Q: The target is a peptidase MA-like domain-containing protein from unclassified Desulfobacterales, possibly a single domain of it.

Target: MTSIRLTWVFLIGLFVFYPGRPDVFYSAYADEPTLEKIPFSISTPKNIPGKKQEESPWTRLETRYTIIQFEKIEDLKKFDRKVDFSPSDFSLKSFLSETASQELEGKIRKKIDALYERVQEILDMLKKSEKKIAIQLYPDKKRLAQAYKKIFGAELNVRAWYLYEINTIFINIDDIDEGMLAHEMAHAIIDNYLTTRAPRAAAEILAVYVDTHLFKKTKNYGPSK

Starting minibinder: DDEEEEELQDKLREKLDKKDFSVFREFRKGLIKFAEENGSSGSEEDFEKFMEDFLDELEKKMK

Predicted starting complex, target first:
Amino acid sequence: MTSIRLTWVFLIGLFVFYPGRPDVFYSAYADEPTLEKIPFSISTPKNIPGKKQEESPWTRLETRYTIIQFEKIEDLKKFDRKVDFSPSDFSLKSFLSETASQELEGKIRKKIDALYERVQEILDMLKKSEKKIAIQLYPDKKRLAQAYKKIFGAELNVRAWYLYEINTIFINIDDIDEGMLAHEMAHAIIDNYLTTRAPRAAAEILAVYVDTHLFKKTKNYGPSK
Amino acid sequence: DDEEEEELQDKLREKLDKKDFSVFREFRKGLIKFAEENGSSGSEEDFEKFMEDFLDELEKKMK
Repeated sequence: MTSIRLTWVFLIGLFVFYPGRPDVFYSAYADEPTLEKIPFSISTPKNIPGKKQEESPWTRLETRYTIIQFEKIEDLKKFDRKVDFSPSDFSLKSFLSETASQELEGKIRKKIDALYERVQEILDMLKKSEKKIAIQLYPDKKRLAQAYKKIFGAELNVRAWYLYEINTIFINIDDIDEGMLAHEMAHAIIDNYLTTRAPRAAAEILAVYVDTHLFKKTKNYGPSK
Repeated sequence: DDEEEEELQDKLREKLDKKDFSVFREFRKGLIKFAEENGSSGSEEDFEKFMEDFLDELEKKMK
């Protein structure tokens, strides 16, 4: 069980028994005040979605580092409003992109790619990944919970998670903010940077570090030489 | 056991939260090496040992 002093942690856990030593179920979802900051995606999937079957109604918006998947343009508009991140606050290469646009899609590409680069910077994990992170936008808590149940076979009240097997972040756009998205991006970046998948606890420690340092000045990050 | 692992994780989390950038950098280096040496996700016991060793080494350096 993870105890945290700086944030109210809604413990997300799957009670999983391993031979010789059972996995400890560390969380019960408190419905209130809600899952605010750091959902733990620690479940073992029971039904991994096939490689993104396109018979679904998902529309795709490709950025440099991600593929954003949404059903309706209104969902994309809400996603843009809920994620508040400005590349101009940091000297990020996405801020200098010639793809800046007043259109919704251009705005989102710049913002999301800048967020991704900020996470890479904090982690000092700048290795180029050939696989883009899919970000699947669910319009509400109910739809997100249904997706979770289909994949993991359990009902948990989660706000976001990362599924390694398909390199996909799942979010409820009613609840998302830039910190939660950065947290899940951190999981994806770590898993793509390391030669093997990090232990759950290690990855979560790093992802929490990203969240708590998202807006800190960059001179305190990265190798000193 | 689970209680010891949780205590180790809490200690590590606290050290990283001190804003001492060198602690984060050392933890990151150790994690990269751990992942390279253990292949497909090291066992939970292997990671617990890594955390113990890291905290022991950190405490020696921090006096």

Where do they meet?

A: The site includes the target's helical Leu123, Tyr193, Ala201, Ala202, Ile205, Leu206 and Tyr209, plus loop residues such as Asp124, Leu194, Thr196, Pro199 and Tyr221. The 63-residue binder has three helices, and helix 2 supplies most of the contact. All structures and binding changes here are computed predictions, not observations.

Q: The first trial is R25L. The binder's Arg25, in helix 2, only grazes the target's Gly222, Pro223 and Ser224. What happens?

A: Predicted affinity decreases sharply, and the variant cannot be placed reliably. Such faint contacts don't explain the drop, though leucine may lack a polar group needed here.

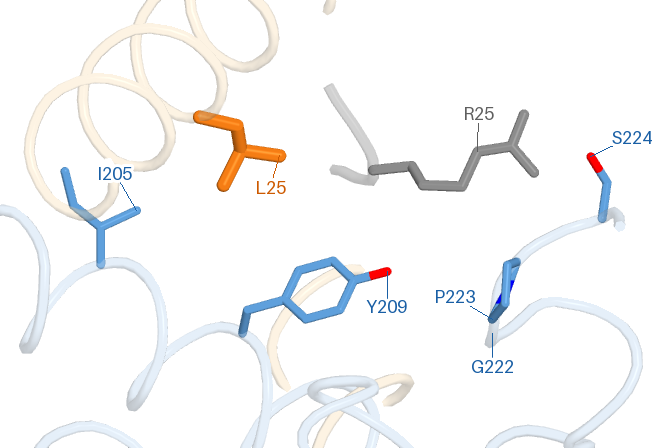
R25L overlaid on the starting pose near target Tyr209 and Gly222 to Ser224, with the old side chain gray, the new one orange and target residues blue. Each close-up shows one of several predicted models, with close polar atoms joined by dashes; the discussion ignores those that don't recur across predictions.

Q: What about D1T+I32W? Asp1, at the binder's tip, has no lasting contact, while Ile32 in helix 2 rests against the target's Tyr193.

A: This is a much poorer predicted binder, with an uncertain pose. Tryptophan may be too bulky beside Tyr193, although the two mutations aren't separated.

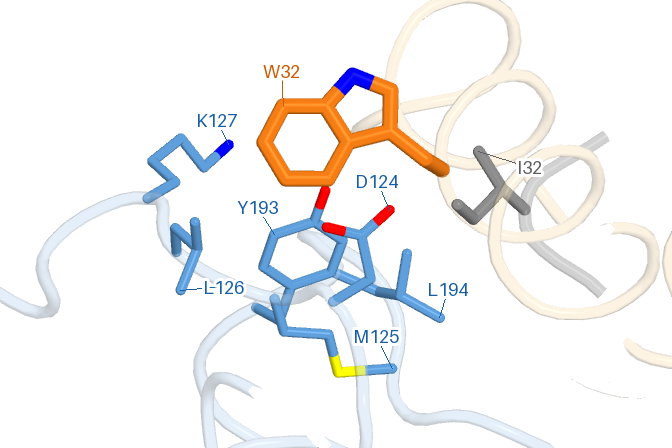
I32W with target Asp124 to Lys127, Tyr193 and Leu194.

Q: In F34A+S40L, helix 2's Phe34 lies against target Pro199, and Ser40, in the following loop, brushes Thr196. How does it rank?

A: It ranks worse, and no dependable pose emerges. Aromatic rings stack well on proline, so alanine plausibly leaves Pro199 uncovered, but Leu40 could also contribute.

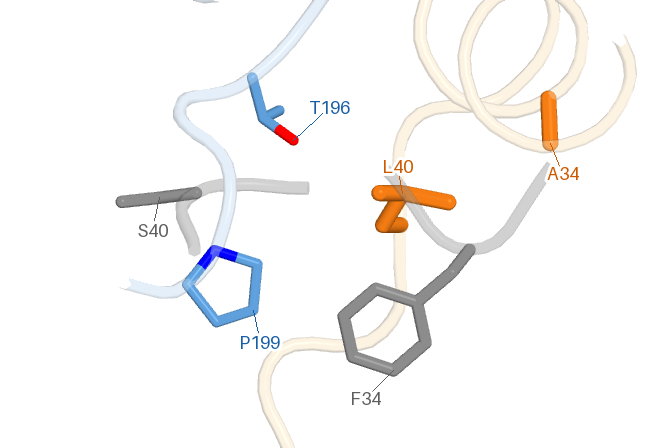
F34A+S40L overlaid on the starting pose beside target Thr196 and Pro199.

Q: Next is L31E+F47M. Leu31 in helix 2 contacts target Ala202 and Leu206; Phe47 in helix 3 covers Pro199, Ala201 and Ala202.

A: The pair is predicted to destabilize the complex greatly, leaving the binder's position unclear. Glutamate would bring a charge onto a nonpolar patch, and methionine lacks a broad, rigid ring. Either could be costly.

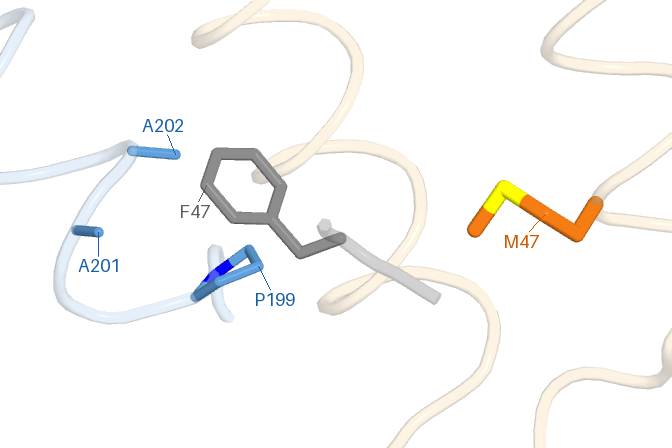
F47M overlaid on the starting pose at target Pro199, Ala201 and Ala202.

Q: And S40V+E44A? The loop's Ser40 just reaches target Thr196, and Glu44 in helix 3 has no regular partner.

A: Predicted affinity is essentially unchanged, so neither mutation is kept. Val40 meets Arg197, while Ala44 stays free. The pose moves, and the binder's Phe47 trades Pro199 for Ile205, so gains and losses may cancel.

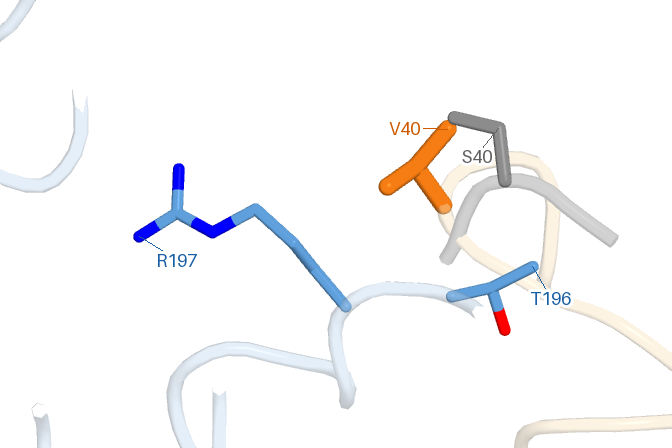
S40V beside target Thr196 and Arg197.

Q: S41E changes a binder loop serine that has no persistent target contact. Does that matter?

A: The variant is a poorer predicted binder, without a trustworthy pose. No lost contact accounts for this; perhaps glutamate alters the loop's preferred shape.

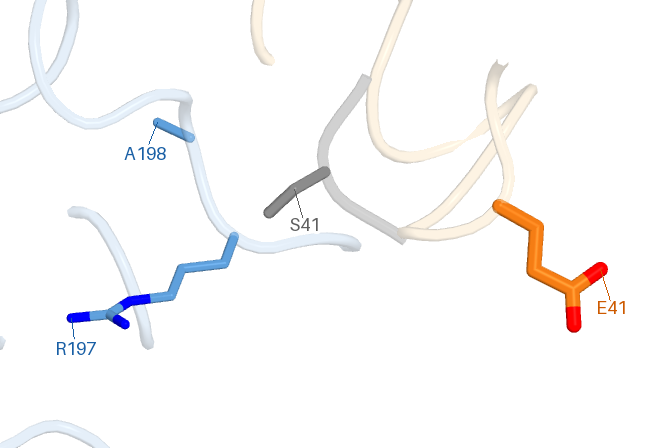
S41E overlaid on the starting pose near target Arg197 and Ala198.

Q: How does F24E+F47H fare? Phe24 in helix 2 nestles among target Leu123, Leu206 and Tyr209, and Phe47 sits over Pro199, Ala201 and Ala202.

A: It ranks far worse, and its placement is unresolved. Both mutations put polar groups against largely hydrophobic surfaces, where shedding water probably goes unrewarded. Their separate costs are unknown.

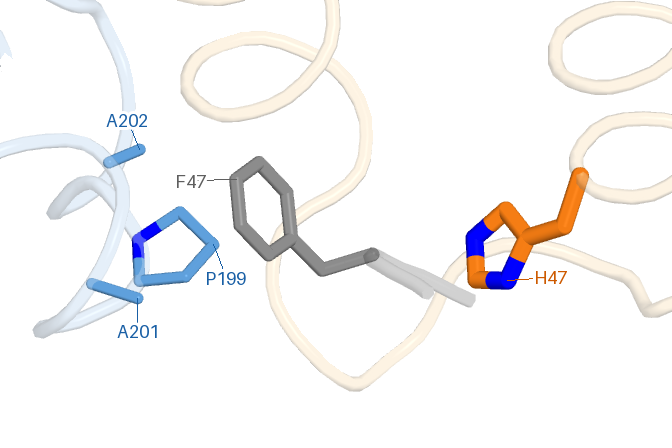
F47H overlaid on the starting pose at target Pro199, Ala201 and Ala202.

Q: Then comes L16I, in helix 1. Leu16 lightly touches the target's Ile205 and Tyr209.

A: Predicted affinity decreases, and the pose becomes doubtful. Those light contacts say little about why. Isoleucine branches close to the backbone, which may suit this helix less well.

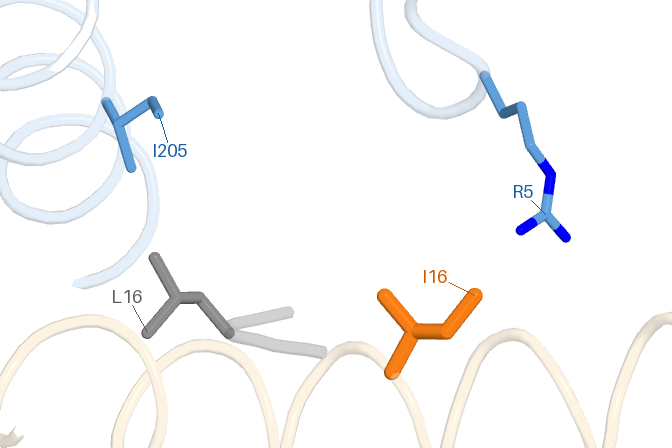
L16I overlaid on the starting pose, with target Arg5 and Ile205.

Q: In D2F+E44Y, neither Asp2 in helix 1 nor Glu44 in helix 3 holds a target contact. What do aromatic rings do there?

A: Together they are predicted to destabilize the complex, and no clear arrangement appears. The contacts offer no explanation. Since the variant containing E44A ranks level with the start, losing that glutamate is unlikely to be the whole story.

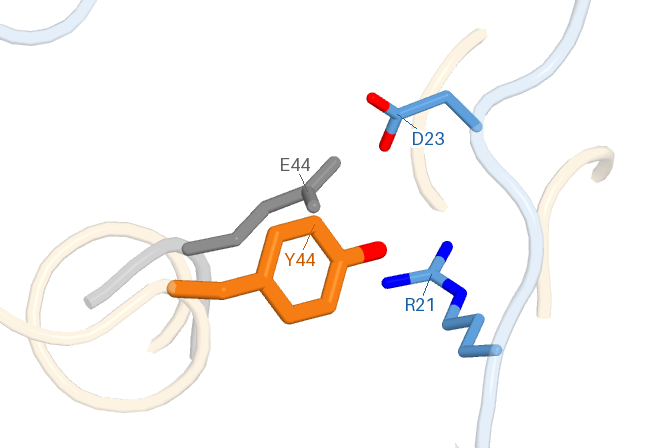
E44Y overlaid on the starting pose, with the target's Arg21 and Asp23.

Q: What about F21P? Phe21, at the beginning of helix 2, leans on the target's Asn220 and Tyr221.

A: It is a better predicted binder and becomes the current lead. Pro21 has no steady contact, but the binder repositions and its Phe47 gains Ile205. Proline often suits a helix's first turn, and removing the ring may let the binder settle more favorably.

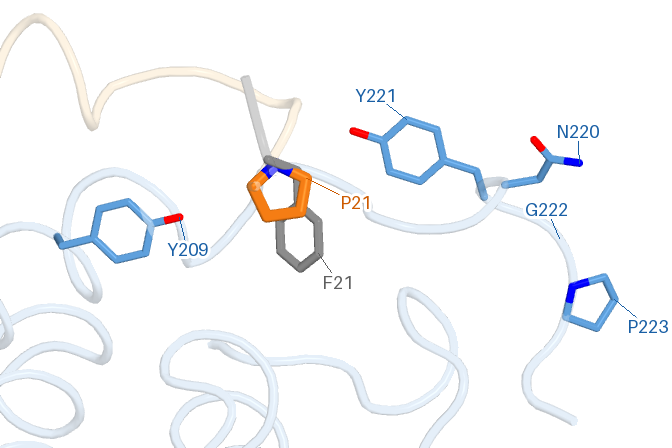
F21P with target Tyr209 and Asn220 to Pro223.

Q: K19H is added to that lead, where Lys19, in the loop before helix 2, has no stable target partner. What follows?

A: Predicted affinity falls steeply, so the lysine stays. His19 only skims Tyr221, the pose shifts, and the binder's Gly39 loses its backbone hydrogen bond to Thr196. The loop may influence how the whole binder sits, though these contacts hardly explain so large a drop.

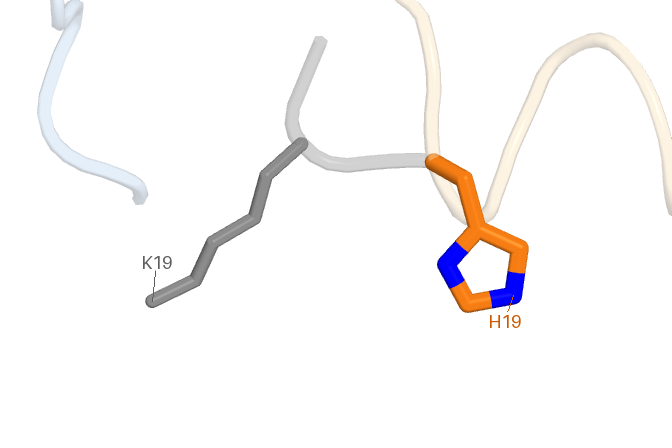
K19H with the earlier binder overlaid on the new pose, and no target residue near enough to show.

Q: Consider F24W+F47S. Phe24 contacts target Leu123, Leu206 and Tyr209, while Phe47 now spans Pro199, Ala201, Ala202 and Ile205.

A: This variant ranks far below the current lead and has no reliable pose. Tryptophan may crowd one hydrophobic patch while serine leaves the other bare, but neither is tested alone.

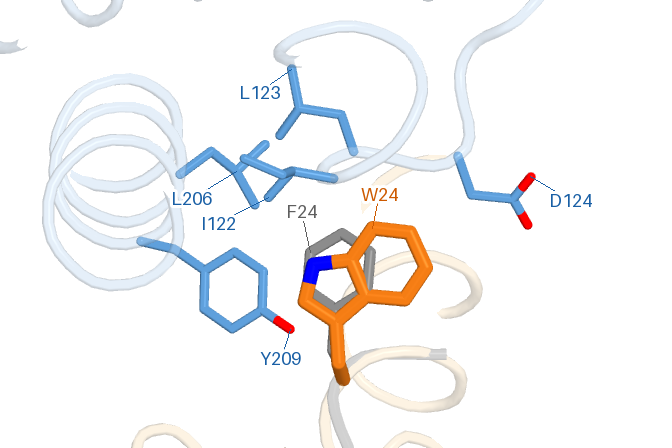
F24W overlaid on the lead's pose among target Ile122 to Asp124, Leu206 and Tyr209.

Q: And Q9K+L31V? In the current lead, helix 1's Gln9 touches target Ile205, and Leu31 touches Ala202 and Leu206.

A: The pair is predicted to stabilize the complex and joins F21P in the current lead. Lys9 makes no steady contact, and Val31 keeps only Ala202. The binder's Glu44 gains Arg200, while Gly39 loses its Thr196 hydrogen bond and Phe47 loses Ile205. A smaller, still nonpolar residue at 31 may ease the fit, but neither mutation can claim the credit alone.

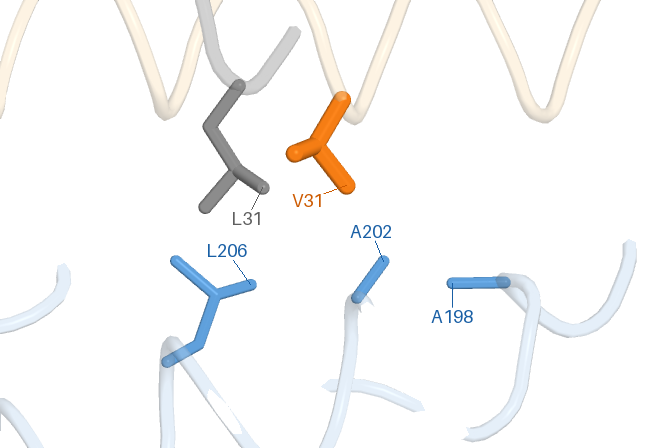
L31V with target Ala198, Ala202 and Leu206.

Q: M51F replaces a helix 3 methionine that makes only glancing contact with target Ile205. How does it do?

A: It is a much poorer predicted binder. Phe51 does press against Ile205, and the binder's Ala35 gains Leu194. However, the pose changes, and Glu44 loses both its packing with Arg200 and its hydrogen bond to that residue's backbone. The rigid ring may push helix 3 out of place.

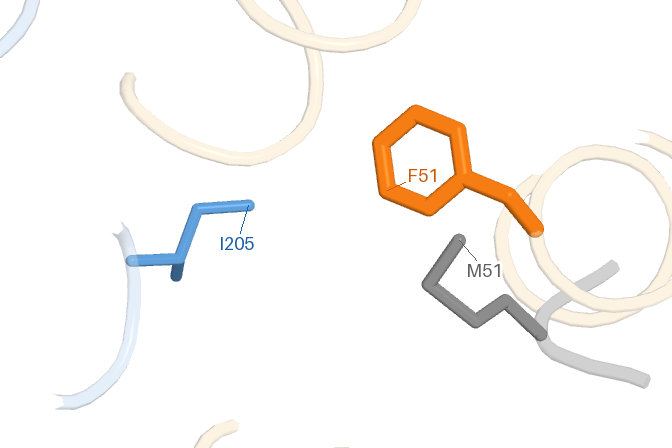
M51F beside target Ile205.

Q: Next is A35D, in helix 2. Ala35 hydrogen-bonds through its backbone to target Thr196.

A: A large destabilization of the complex is predicted. Asp35 contacts Leu194 and Thr195 and hydrogen-bonds to the backbones and side chains of Thr195 and Thr196. Yet the binder shifts: Asp17 loses its salt bridge to Lys216, Ile32 leaves Leu194, and Glu44 stops packing against Arg200. The new bonds probably cannot repay these losses and the cost of partly burying a charge.

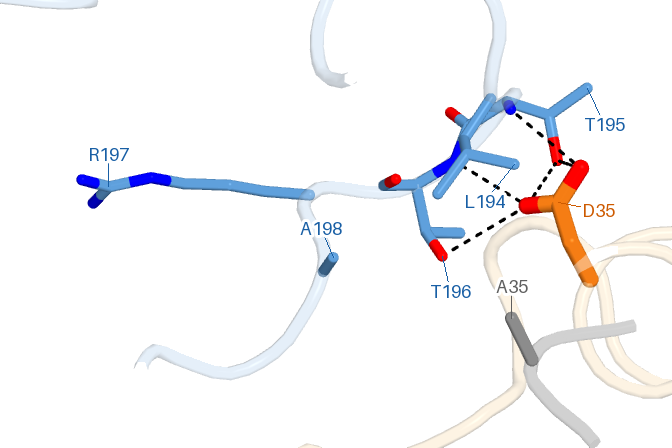
A35D with target Leu194 to Ala198.

Q: What about R28Q+A35I, both in helix 2? Arg28 hydrogen-bonds to target Tyr193 and the backbones of Leu123 and Asp124, and lies against Asp124. Ala35 has its backbone bond to Thr196.

A: Predicted affinity increases, and both mutations enter the current lead. Gln28 keeps the Leu123 backbone bond and touches Leu206, while Ile35 fits against Leu194, Ala198 and Pro199. In the shifted pose, the binder's Arg25 meets Asp124 and Tyr221, Asp17 exchanges its Lys216 salt bridge for contact with His213, and Ile32 leaves Leu194. Isoleucine plausibly fills a nonpolar hollow, and the shorter glutamine may make room for Arg25, but their contributions aren't separable.

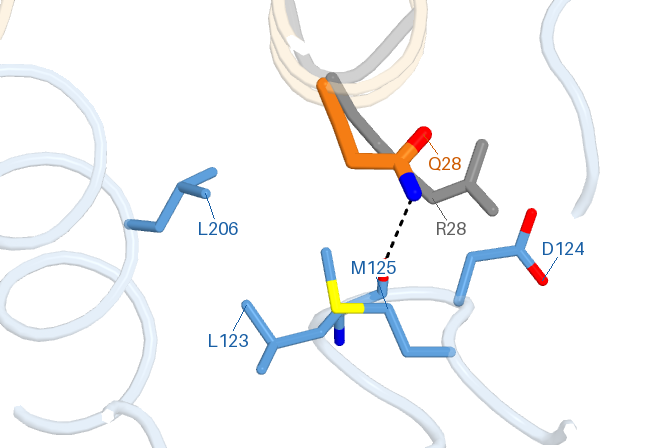
R28Q with the earlier binder overlaid on the new pose, beside target Leu123 to Met125 and Leu206.

Q: How does R25L+G42V fare? Arg25 now hydrogen-bonds to the backbones of target Glu121, Ile122 and Tyr221 and lies along Asp124 and Tyr221. Gly42, in the binder's loop, has no consistent contact.

A: It ranks far worse and is not kept. Leu25 retains only Asp124, and Val42 reaches Pro199. As the pose moves, the binder's Ile32 regains Leu194, but Glu44 loses Pro199 and its bond to the Arg200 backbone. Leucine's side chain cannot donate hydrogen bonds, and R25L alone also lowers the start's predicted affinity sharply, so it is the likelier cause. G42V may add to it.

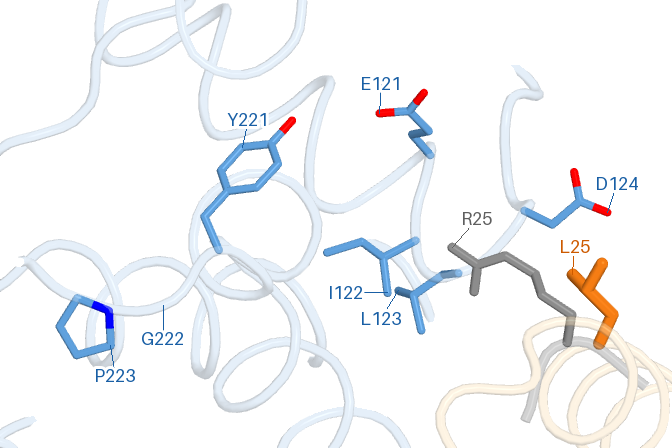
R25L with target Glu121 to Asp124 and Tyr221 to Pro223.

Q: Which design is best overall?

A: The one carrying Q9K+F21P+R28Q+L31V+A35I. It is a far better predicted binder than the start, with a confidently modelled interface.

Final design: DDEEEEELKDKLREKLDKKDPSVFREFQKGVIKFIEENGSSGSEEDFEKFMEDFLDELEKKMK

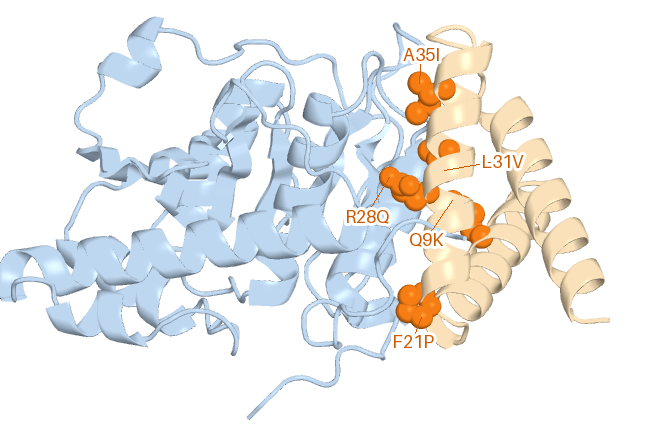
The final complex, with the target pale blue, the binder pale orange and side chains that differ from the start as orange spheres.

Q: What does this target want from a binder?

A: The predictions favor a hydrophobic face with polar anchors at its edges. The binder's Phe24 and Phe27 cover the patch formed by target Leu123, Ile205, Leu206 and Tyr209. Val31, Phe34, Ile35 and Phe47 cover Leu194, Ala198, Pro199, Ala201 and Ala202. Phenylalanine appears to suit positions 24, 34 and 47, and branched nonpolar residues suit 31 and 35, though this evidence comes mostly from paired mutations.

At the edges, the predictions favor arginine at 25 to hydrogen-bond with the target's backbone. Gln28 and Glu44 also bond to its backbone, at Leu123 and Arg200. Proline is preferred to phenylalanine at 21, and Leu16, Lys19 and Ser41 are best retained.

They disfavor leucine at 25, aspartate at 35 and phenylalanine at 51 and, less certainly, acidic residues at 24 or 31 and tryptophan at 24 or 32. An added contact seems worthwhile only if the rest of the binder stays well seated.